Biochemist: The target is a YchJ-like middle NTF2-like domain-containing protein from Gammaproteobacteria: MLCFCKSGESFSNCCEALLSGKTQADTCEQLMRSRYSAFAVGNAAYLLTTSSTNLAKTLTEQELIETCDTFSFVHLDVLNHQQDTVEFIAHLLLGDQHHQIHERSHFIKQSGNWKYDTGQLSDTPIIKLSRNDACPCQSGKKFKKCHSV

The starting binder is this nanobody, numbered sequentially: QVQLQQSGGGLVQAGGSLRLSCAASGRSFILSRIGWFRQAPGKEREFVGGIFWPAGRTTYADSVRGRFTISRDDAKATVYLQMNSLKPEDTAVYYCATPEGFGFGVKGLNADIWGQGTQVTVSS

This is the structural model for those sequences.
């Protein structure tokens, strides 16, 4: 199956290897994509271990599980990346509400491994979807035939 | 950018009640965990309670459990701290705060965005 992060690669050849610990992220973009996939599959432990020490002090695994369970993560657009930053839009559903996370994320290395540290959020609208709207997952289906509850 | 504007507070007799407000502007609250913190004179800032906005789930420090209640108003993008049965030891400056990024809890002192603070004074 294709990777949740929308890289166009298979999950097994993309984020699954990172989530399982078989490989380590070489770039902050790879880490960011793997963290998106972790949210999509509910892998809260991976989200905690890939957080910087300072960020991890403010998190519990239970709170991450709650976040993963509350939203459907349906699409990801990576807009820009540099050596230690990634700008993206993640598309989320909460019932019939389409939310977008537009974030410029900052990453650091700790003991040779990339970690997510902080991010700057841009304002995005909340869109209430009608049944005949195109689904934000970009499958080409109407919402009612795709992610409608 | 996110900004947190606080209101409420003041002087109240022991046993009384106050409600604090924390209005957010500049982004969606769907990913926000918003926490309340307080700092008494000469003491370190401490966690009071928090809310995970999307689910409405609240948590509280043991010292305030059963007396304080956090709620939200989606239309006003506002979180409230209802403080009942106030004690002199509740006297402090109260802050609301939220982290940047997504997937964060609001516990701890590493919140990135802070309201301006609201004085609460409880007289005996």
């Amino acid at each position: 199956m294709l990777c949740f992060c929308k890289s166009g690669e298979s999950f097994s050849n993309c984020c699954e290897a990172l989530l399982s610990g078989k490989t380590q992220a070489d770039t902050c973009e790879q880490l960011m994509r793997s963290r998106y996939s972790a949210f999509a599959v509910g892998n809260a432990a991976y989200l905690l271990t890939t957080s910087s020490t300072n960020l991890a002090k403010t998190l519990t695994e239970q709170e991450l599980i709650e976040t993963c369970d509350t939203f459907s993560f349906v699409h990801l657009d990576v807009l820009n990346h540099q050596q230690d930053t990634v700008e993206f839009i993640a598309h989320l559903l909460l019932g019939d509400q389409h939310h977008q996370i537009h974030e410029r994320s900052h990453f650091i290395k700790q003991s040779g491994n990339w970690k997510y540290d902080t991010g700057q959020l841009s304002d995005t609208p909340i869109i209430k979807l009608s049944r005949n709207d195109a689904c934000p997952c970009q499958s080409g289906k109407k919402f009612k035939k795709c992610h409608s509850v | 950018q996110v900004q947190l504007q606080q209101s409420g507070g003041g002087l109240v007799q022991a046993g009384g009640s106050l409600r604090l407000s924390c209005a957010a502007s500049g982004r969606s609250f769907i990913l926000s965990r918003i926490g309340w913190f307080r700092q008494a004179p000469g003491k370190e800032r401490e966690f009071v309670g928090g809310i995970f906005w999307p689910a409405g789930r609240t948590t509280y420090a043991d010292s305030v459990r059963g007396r304080f209640t956090i709620s939200r108003d989606d239309a006003k993008a506002t979180v409230y701290l209802q403080m009942n049965s106030l004690k002199p030891e509740d006297t402090a400056v109260y802050y609301c705060a939220t982290p940047e990024g997504f997937g964060f809890g609001v516990k701890g002192l590493n919140a990135d965005i802070w309201g301006q603070g609201t004085q609460v004074t409880v007289s005996s």

Structural biologist: Every structure and binding effect here is inferred by computation rather than measured.

Biochemist: The first mutant combines Leu31Pro and Phe102Asn. Binder Leu31 touches target Phe71 and Ile101, while Phe102, in CDR3, contacts target Phe39 and Ile101 and hydrogen-bonds through its backbone to Glu103. Does the association weaken or strengthen?

Structural biologist: It is predicted to weaken greatly, and no reliable complex emerges. Proline constrains the backbone and asparagine suits a hydrophobic patch poorly, so either could be responsible.

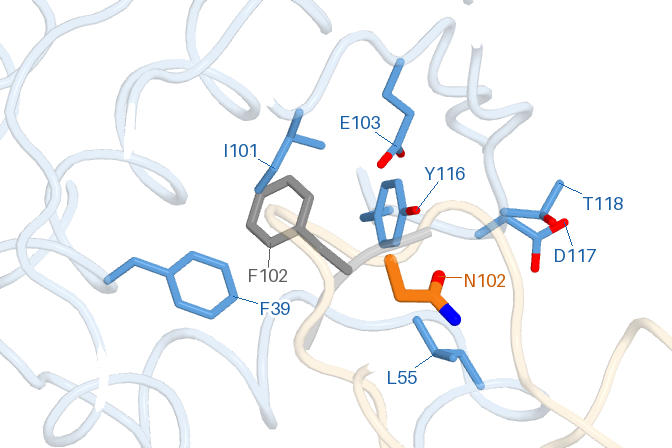
Phe102Asn laid onto the earlier pose near target Phe39, Ile101 and Glu103, with the old side chain gray, the new one orange and target residues blue. Only one of the repeated predictions is pictured each time, with dashes for its possible hydrogen bonds; some don't hold up in repeat predictions, and the text doesn't count them.

Biochemist: Would you expect Ile30Leu with Gly105Asn to help? Ile30 rests against target His99, and Gly105 grazes target Thr58, Leu59 and Glu63.

Structural biologist: No, they should badly hinder engagement. The placement is too uncertain for contacts to explain why, though losing glycine may restrict CDR3.

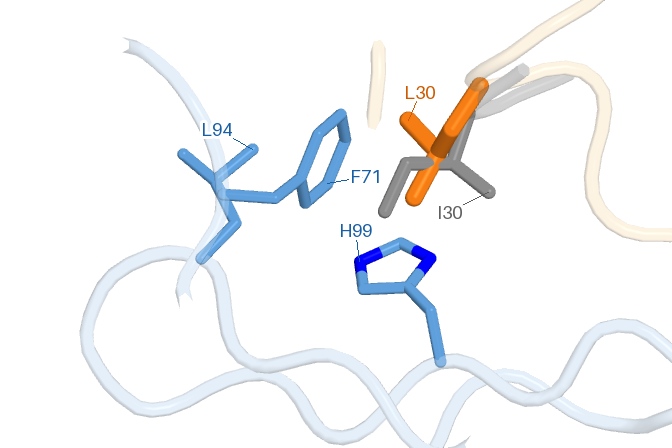
Ile30Leu near target Phe71, Leu94 and His99.

Biochemist: Glu100 contacts target Gly119, and Lys107 brushes target Thr58. What is your estimate for Glu100Asp with Lys107Arg?

Structural biologist: Binding likely improves, so both carry forward. Asp100 meets target Gln120 and hydrogen-bonds to the Leu121 backbone, Arg107 still only brushes Thr58, and binder Phe102 gains target Leu92. The shorter acid may fit that strand better, although neither replacement is tested alone.

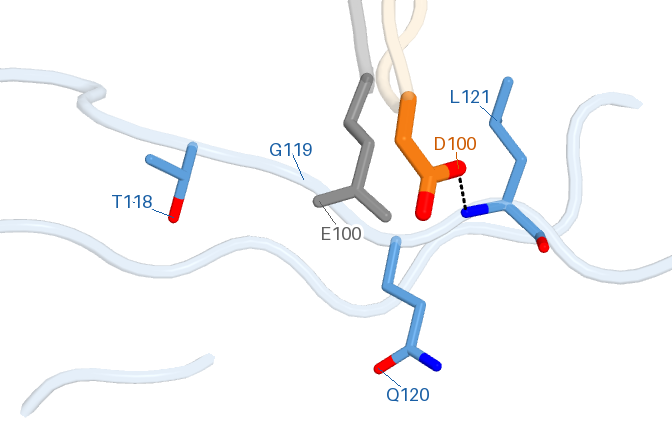
Glu100Asp beside target Gly119, Gln120 and Leu121.

Biochemist: Gly108 hardly reaches target Thr58. Does Gly108Asn undermine the best design so far?

Structural biologist: No, it builds on it in the predictions and is kept. Asn108 lies against target Lys57 and hydrogen-bonds to its backbone. Backbone bonds also form from binder Gly105 and Val106 to target Thr58, and from Asp100 to target Gln120, suggesting that the amide helps seat CDR3.

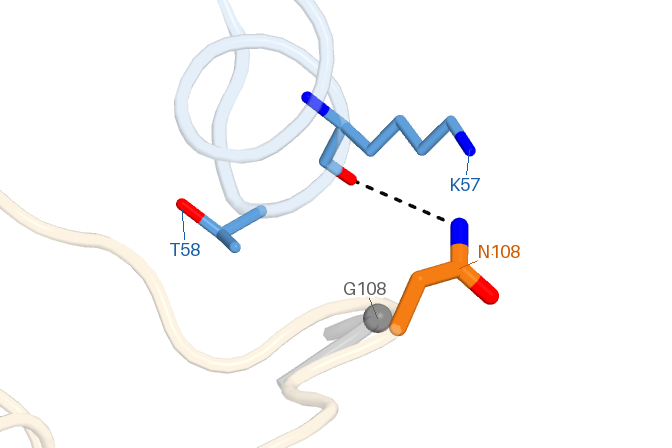
Gly108Asn beside target Lys57 and Thr58.

Biochemist: In CDR2, binder Ala55 skims target Glu66 and Thr70. Does Ala55Arg improve binding, or is it a liability?

Structural biologist: It's a large predicted liability. Arg55 hydrogen-bonds to the backbone of target Asp69, but binder Arg33 loses target Glu63 and Ser28 loses target Leu121. Despite the acidic surroundings, accommodating this long side chain seems to cost contacts elsewhere.

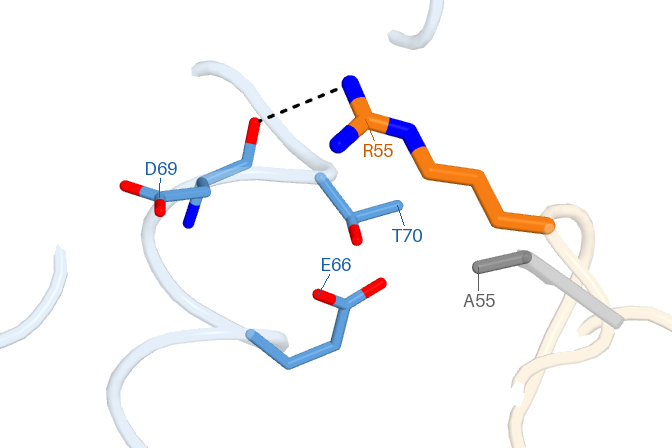
Ala55Arg near target Glu66, Asp69 and Thr70.

Biochemist: In CDR1, Arg27 makes a backbone hydrogen bond to target Asp123. Does Arg27Trp weaken or strengthen the association?

Structural biologist: It weakens it sharply in the model. Trp27 keeps that bond and contacts target Leu121, but again Ser28 loses Leu121 and Arg33 loses Glu63. The bulky ring may displace its neighbor.

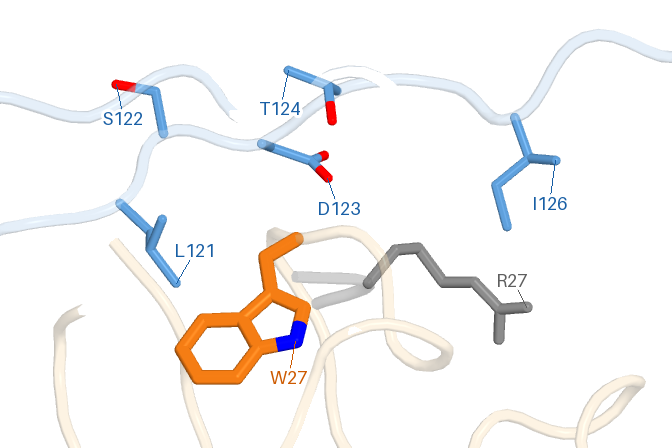
Arg27Trp near target Leu121, Asp123 and Ile126.

Biochemist: Leu31 now touches target Phe71, His99 and Ile101, and binder Ala55 still skims Glu66 and Thr70. Would you expect Leu31Thr with Ala55Thr to help?

Structural biologist: Yes, they should help, and both stay. Thr31 keeps leucine's partners, while Thr55 hydrogen-bonds to target Glu66. A compact hydroxyl-bearing residue may suit that acid better than arginine does, though the credit could belong to either replacement.

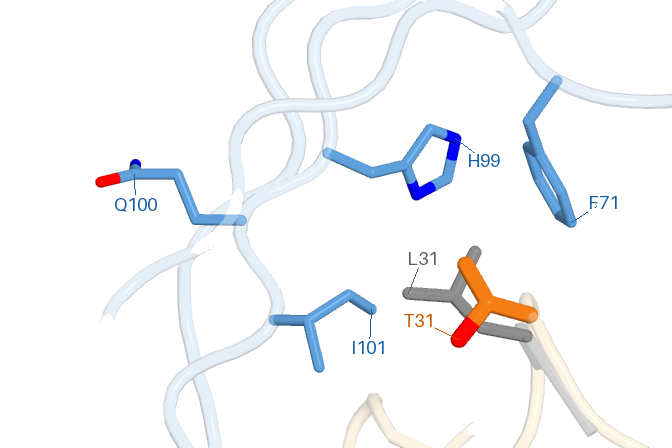
Leu31Thr beside target Phe71, His99 and Ile101.

Biochemist: Binder Pro54 sits against target Phe71, and the Gly105 backbone bonds to target Thr58. How do you estimate Pro54Phe with Gly105Gln?

Structural biologist: They likely impair binding severely. Phe54 adds target Leu94 and His99, and Gln105 trades the Thr58 bond for contact with Leu59. The binder shifts, with Arg27 losing target Ile126 and Ser28 losing Leu121 and Asp123. Added bulk at either position may force the move.

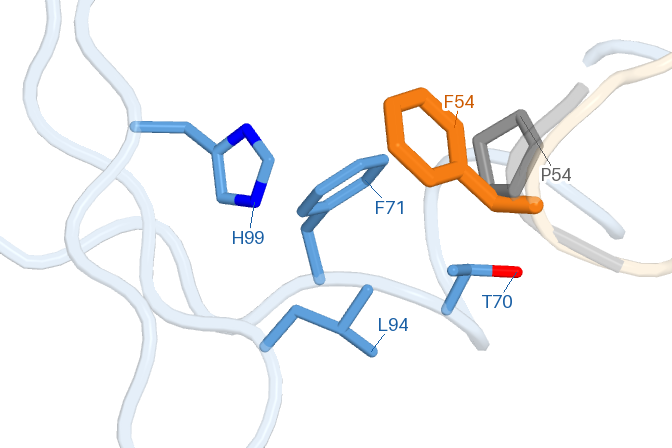
Pro54Phe near target Phe71, Leu94 and His99.

Biochemist: Next are Pro54Trp, again at target Phe71, and Arg107Lys. Arg107 now contacts target Thr58, shares a backbone bond with it and forms a salt bridge with Glu63. Does this mutant undermine the best design so far?

Structural biologist: Yes, heavily, by prediction. Trp54 spreads across target Thr70, Phe71, Leu94, His99 and Ile126, but Lys107 retains only the Thr58 contact and CDR1's contacts rearrange. The ring may crowd CDR1, and the lost salt bridge may also matter.

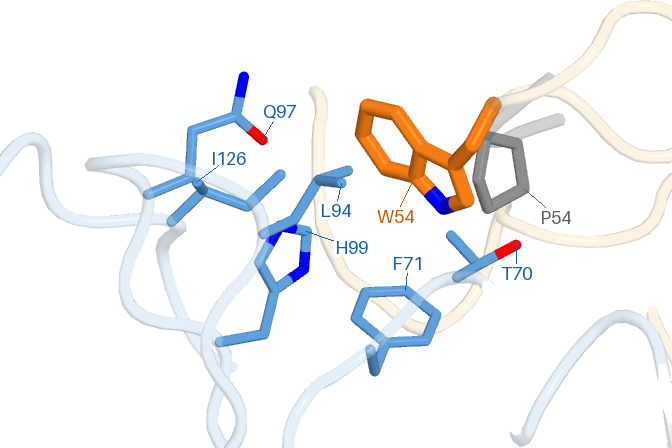
Pro54Trp among target Thr70, Phe71, Leu94, His99 and Ile126.

Biochemist: Ser28 touches target Leu121 and bonds through its backbone to Asp123. Asp100 has backbone bonds with target Gln120 and Leu121, plus its side-chain bond to Leu121. Are Ser28Asp and Asp100Thr an improvement or a liability?

Structural biologist: A serious liability, as computed. Asp28 touches only target Ile126, perhaps repelled by Asp123. Thr100 bonds to the target's Gly119 backbone and keeps the backbone pairing with Leu121, but loses aspartate's other bonds. Either loss could loosen the hold on this stretch.

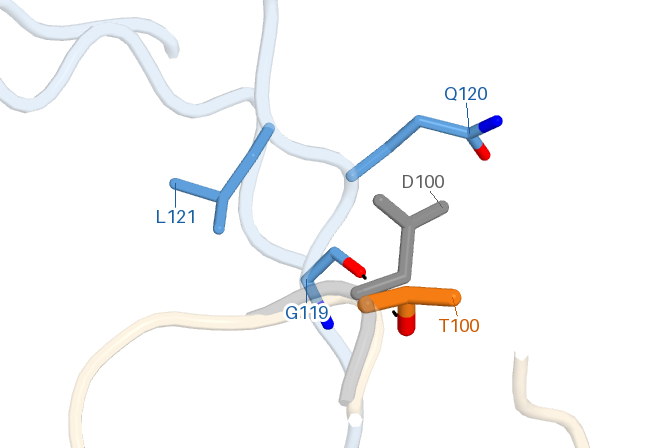
Asp100Thr beside target Gly119, Gln120 and Leu121.

Biochemist: Asp100Val alters that same bonded residue, and comes with Gly101Lys, where glycine lightly touches target Glu103, Tyr116, Gly119 and Leu121. Is the association weaker or stronger?

Structural biologist: Much weaker, the predictions say. Val100 only grazes Leu121, Lys101 contacts Gly119, and both CDR1 backbone bonds to target Asp123 disappear. Valine's side chain cannot hydrogen-bond, and lysine may need more room than glycine leaves.

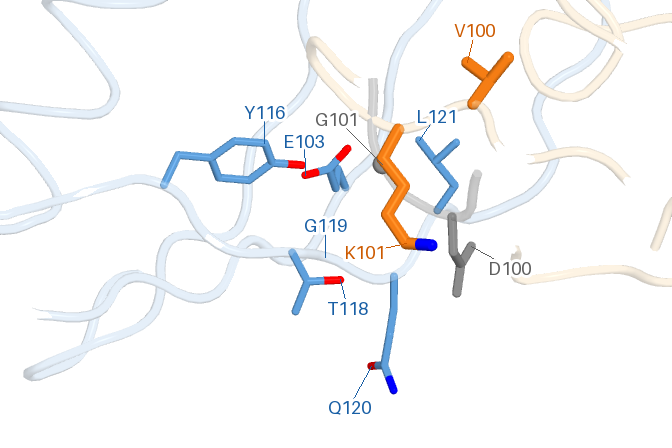
Gly101Lys and Asp100Val near target Glu103, Tyr116, Gly119 and Leu121.

Biochemist: Would you expect Ser28Ile, Thr31Tyr, Pro54Phe and Phe102Arg to help? Ser28 meets target Leu121 and Asp123, Thr31 and Pro54 share target Phe71, and Phe102 nestles among target Phe39, Thr67, Phe71, Phe73, Leu92 and Ile101.

Structural biologist: No, they should hinder engagement greatly, and the modelled arrangement is unreliable. Putting a charge into Phe102's largely hydrophobic pocket is a plausible cause, but the other replacements all add bulk too.

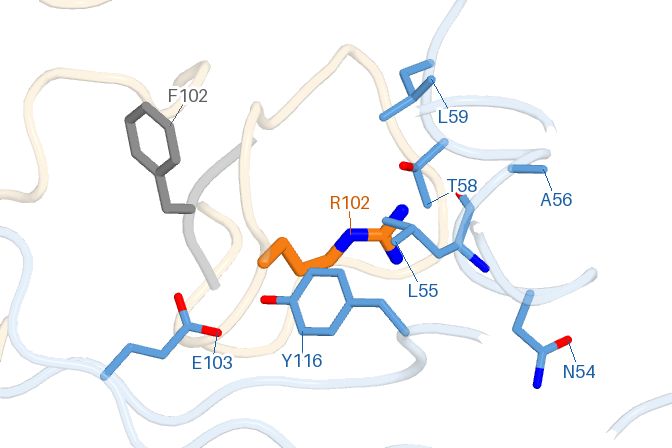
Phe102Arg laid onto the earlier pose, with target Leu55, Leu59, Glu103 and Tyr116.

Biochemist: Ile30 now leans on target Ile126. What is your estimate for Ile30Thr?

Structural biologist: It likely maintains binding, and isn't adopted. Thr30 keeps that contact, so a large hydrophobic side chain seems unnecessary here.

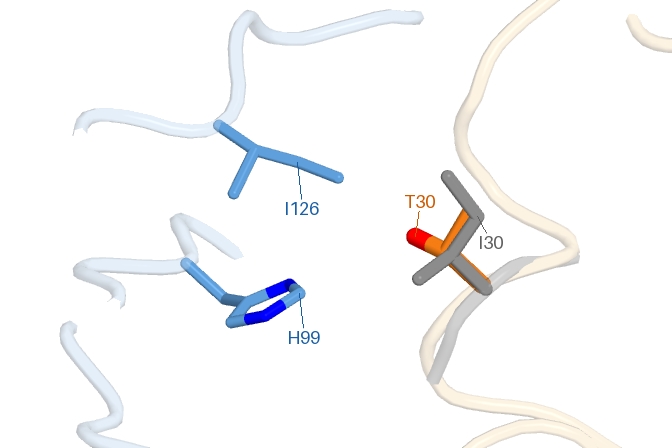
Ile30Thr near target His99 and Ile126.

Biochemist: Phe52 lies against target Glu66 and Thr70, and Phe104 against target Leu55, Tyr116 and Thr118. Do Phe52Glu and Phe104Leu undermine the best design so far?

Structural biologist: Yes, the predicted setback is large. Leu104 retains Leu55 and Tyr116, whereas Glu52 brings negative charge close to target Glu63 and Glu66, and CDR1 loses contacts. Repulsion is the likelier explanation, though it isn't isolated.

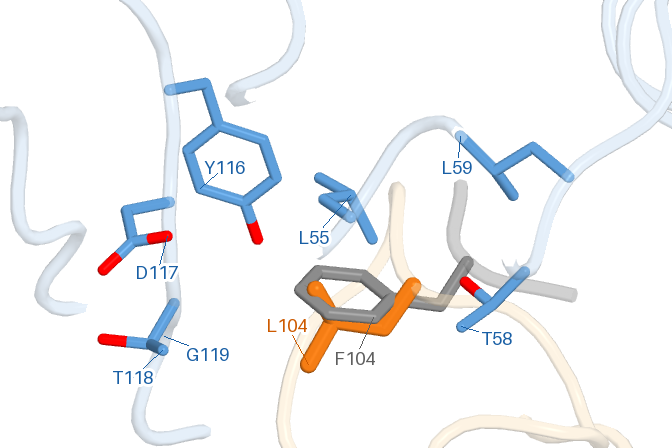
Phe104Leu near target Leu55, Tyr116 and Thr118.

Biochemist: With Ile30 against target Ile126 and Asn110 just reaching target Asn54, are Ile30Ala and Asn110Arg an improvement or a liability?

Structural biologist: Neither; they are predicted to be neutral and aren't kept. Ala30 still touches Ile126, and Arg110 finds no lasting partner. Both positions seem tolerant, although binder Arg27 loses its Asp123 bond and Ser28 its Leu121 contact.

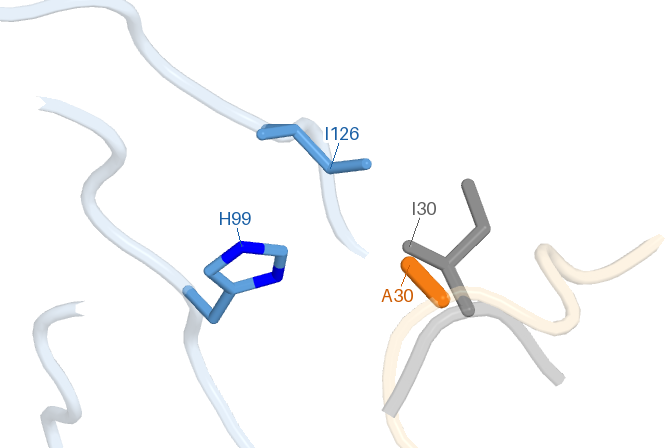
Ile30Ala near target His99 and Ile126.

Biochemist: Asn108 touches target Lys57 and bonds to its backbone. Does Asn108Asp weaken or strengthen the association?

Structural biologist: It does neither in the model, so asparagine stays. Asp108 keeps the contact without the bond, suggesting that this bond alone doesn't explain the earlier gain over glycine.

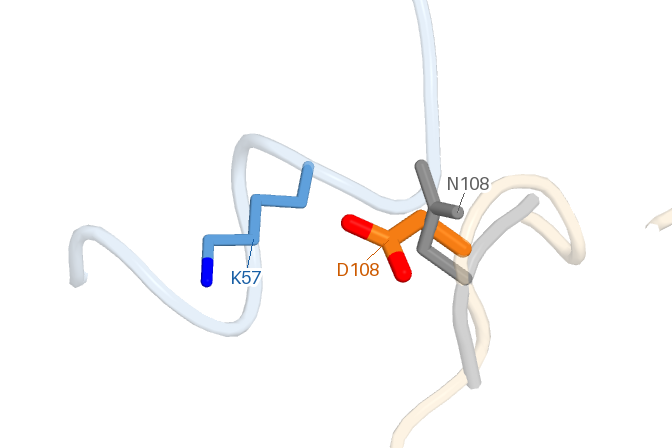
Asn108Asp beside target Lys57.

Biochemist: Would you expect Ser28Asn, Pro54Ala, Phe104Gly and Asp112Lys to help? Ser28 meets target Leu121 and Asp123, Pro54 touches target Phe71, Phe104 contacts target Leu55, Tyr116 and Thr118, and Asp112 has no regular partner.

Structural biologist: Yes, they should help, and all carry forward. Asn28 keeps the Asp123 bond, adds one to the target's Thr124 backbone and touches Ile126. Ala54 retains Phe71, Gly104 only grazes target Leu59, and Lys112 remains unengaged. The new amide bond may contribute, but no replacement is isolated. Phe104's ring appears dispensable in this combination.

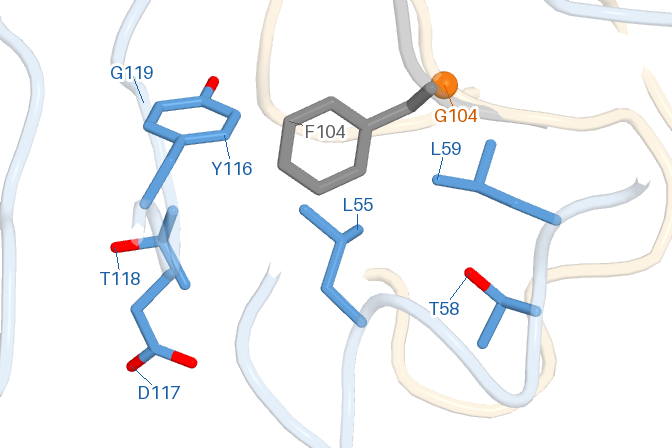
Phe104Gly near target Leu55, Leu59, Tyr116 and Thr118.

Biochemist: Arg33 forms a salt bridge with target Glu66 and hydrogen-bonds to Thr67 and the Glu63 backbone. How do you estimate Arg33His?

Structural biologist: It likely impairs binding, so arginine stays. His33 scarcely reaches those residues, probably because it is shorter and mostly uncharged.

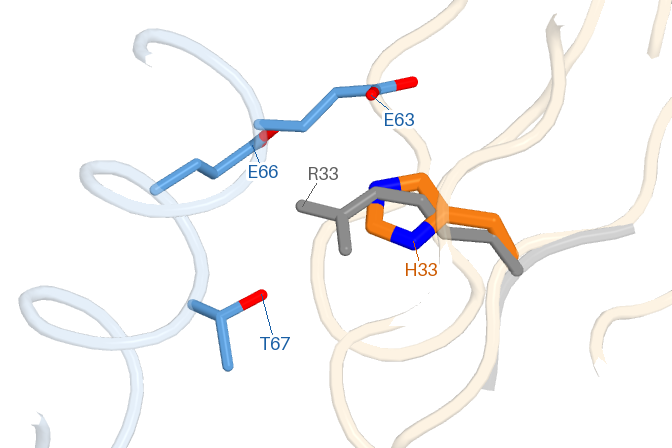
Arg33His near target Glu63, Glu66 and Thr67.

Biochemist: Which design is best overall?

Structural biologist: The one carrying Ser28Asn, Leu31Thr, Pro54Ala, Ala55Thr, Glu100Asp, Phe104Gly, Lys107Arg, Gly108Asn and Asp112Lys. It is predicted to bind far better than the start, with a confidently modelled interface: QVQLQQSGGGLVQAGGSLRLSCAASGRNFITSRIGWFRQAPGKEREFVGGIFWATGRTTYADSVRGRFTISRDDAKATVYLQMNSLKPEDTAVYYCATPDGFGGGVRNLNAKIWGQGTQVTVSS

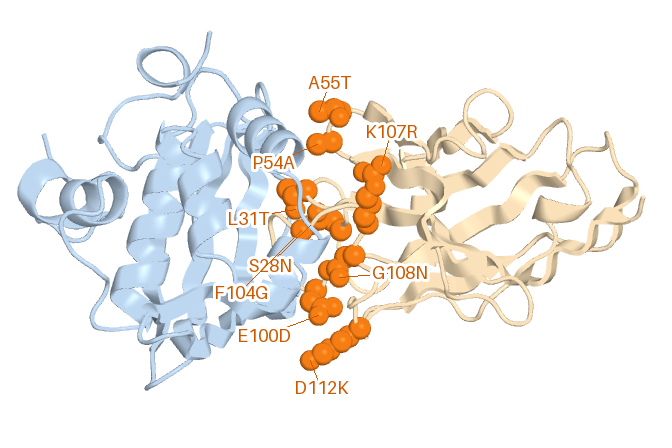
The final complex, with the target pale blue, the binder pale orange and side chains differing from the start as orange spheres.

Biochemist: What does this target want from a binder?

Structural biologist: The predictions favor an aromatic residue at binder position 102, filling the pocket of target Phe39, Phe73, Leu92 and Ile101. The acidic helix around target Glu63 and Glu66 suits binder Arg33 and Arg57 for charge, Thr55 for hydrogen bonding and Phe52 for nonpolar contact. Compact residues at binder 31 and 54 fit against target Phe71. At the edges, the favored designs have Asn28 bonding to target Asp123 and Thr124, aspartate at 100, and asparagine or aspartate at 108 near target Lys57 and Thr58. Binder positions 30 and 110 look forgiving.

The predictions disfavor tryptophan at binder 27, histidine at 33 and arginine at 55. With less certainty, because these come in combinations, they also argue against an acid at 28 or 52, large rings at 54, polar or charged residues at 102, and replacing Gly101 or Gly105.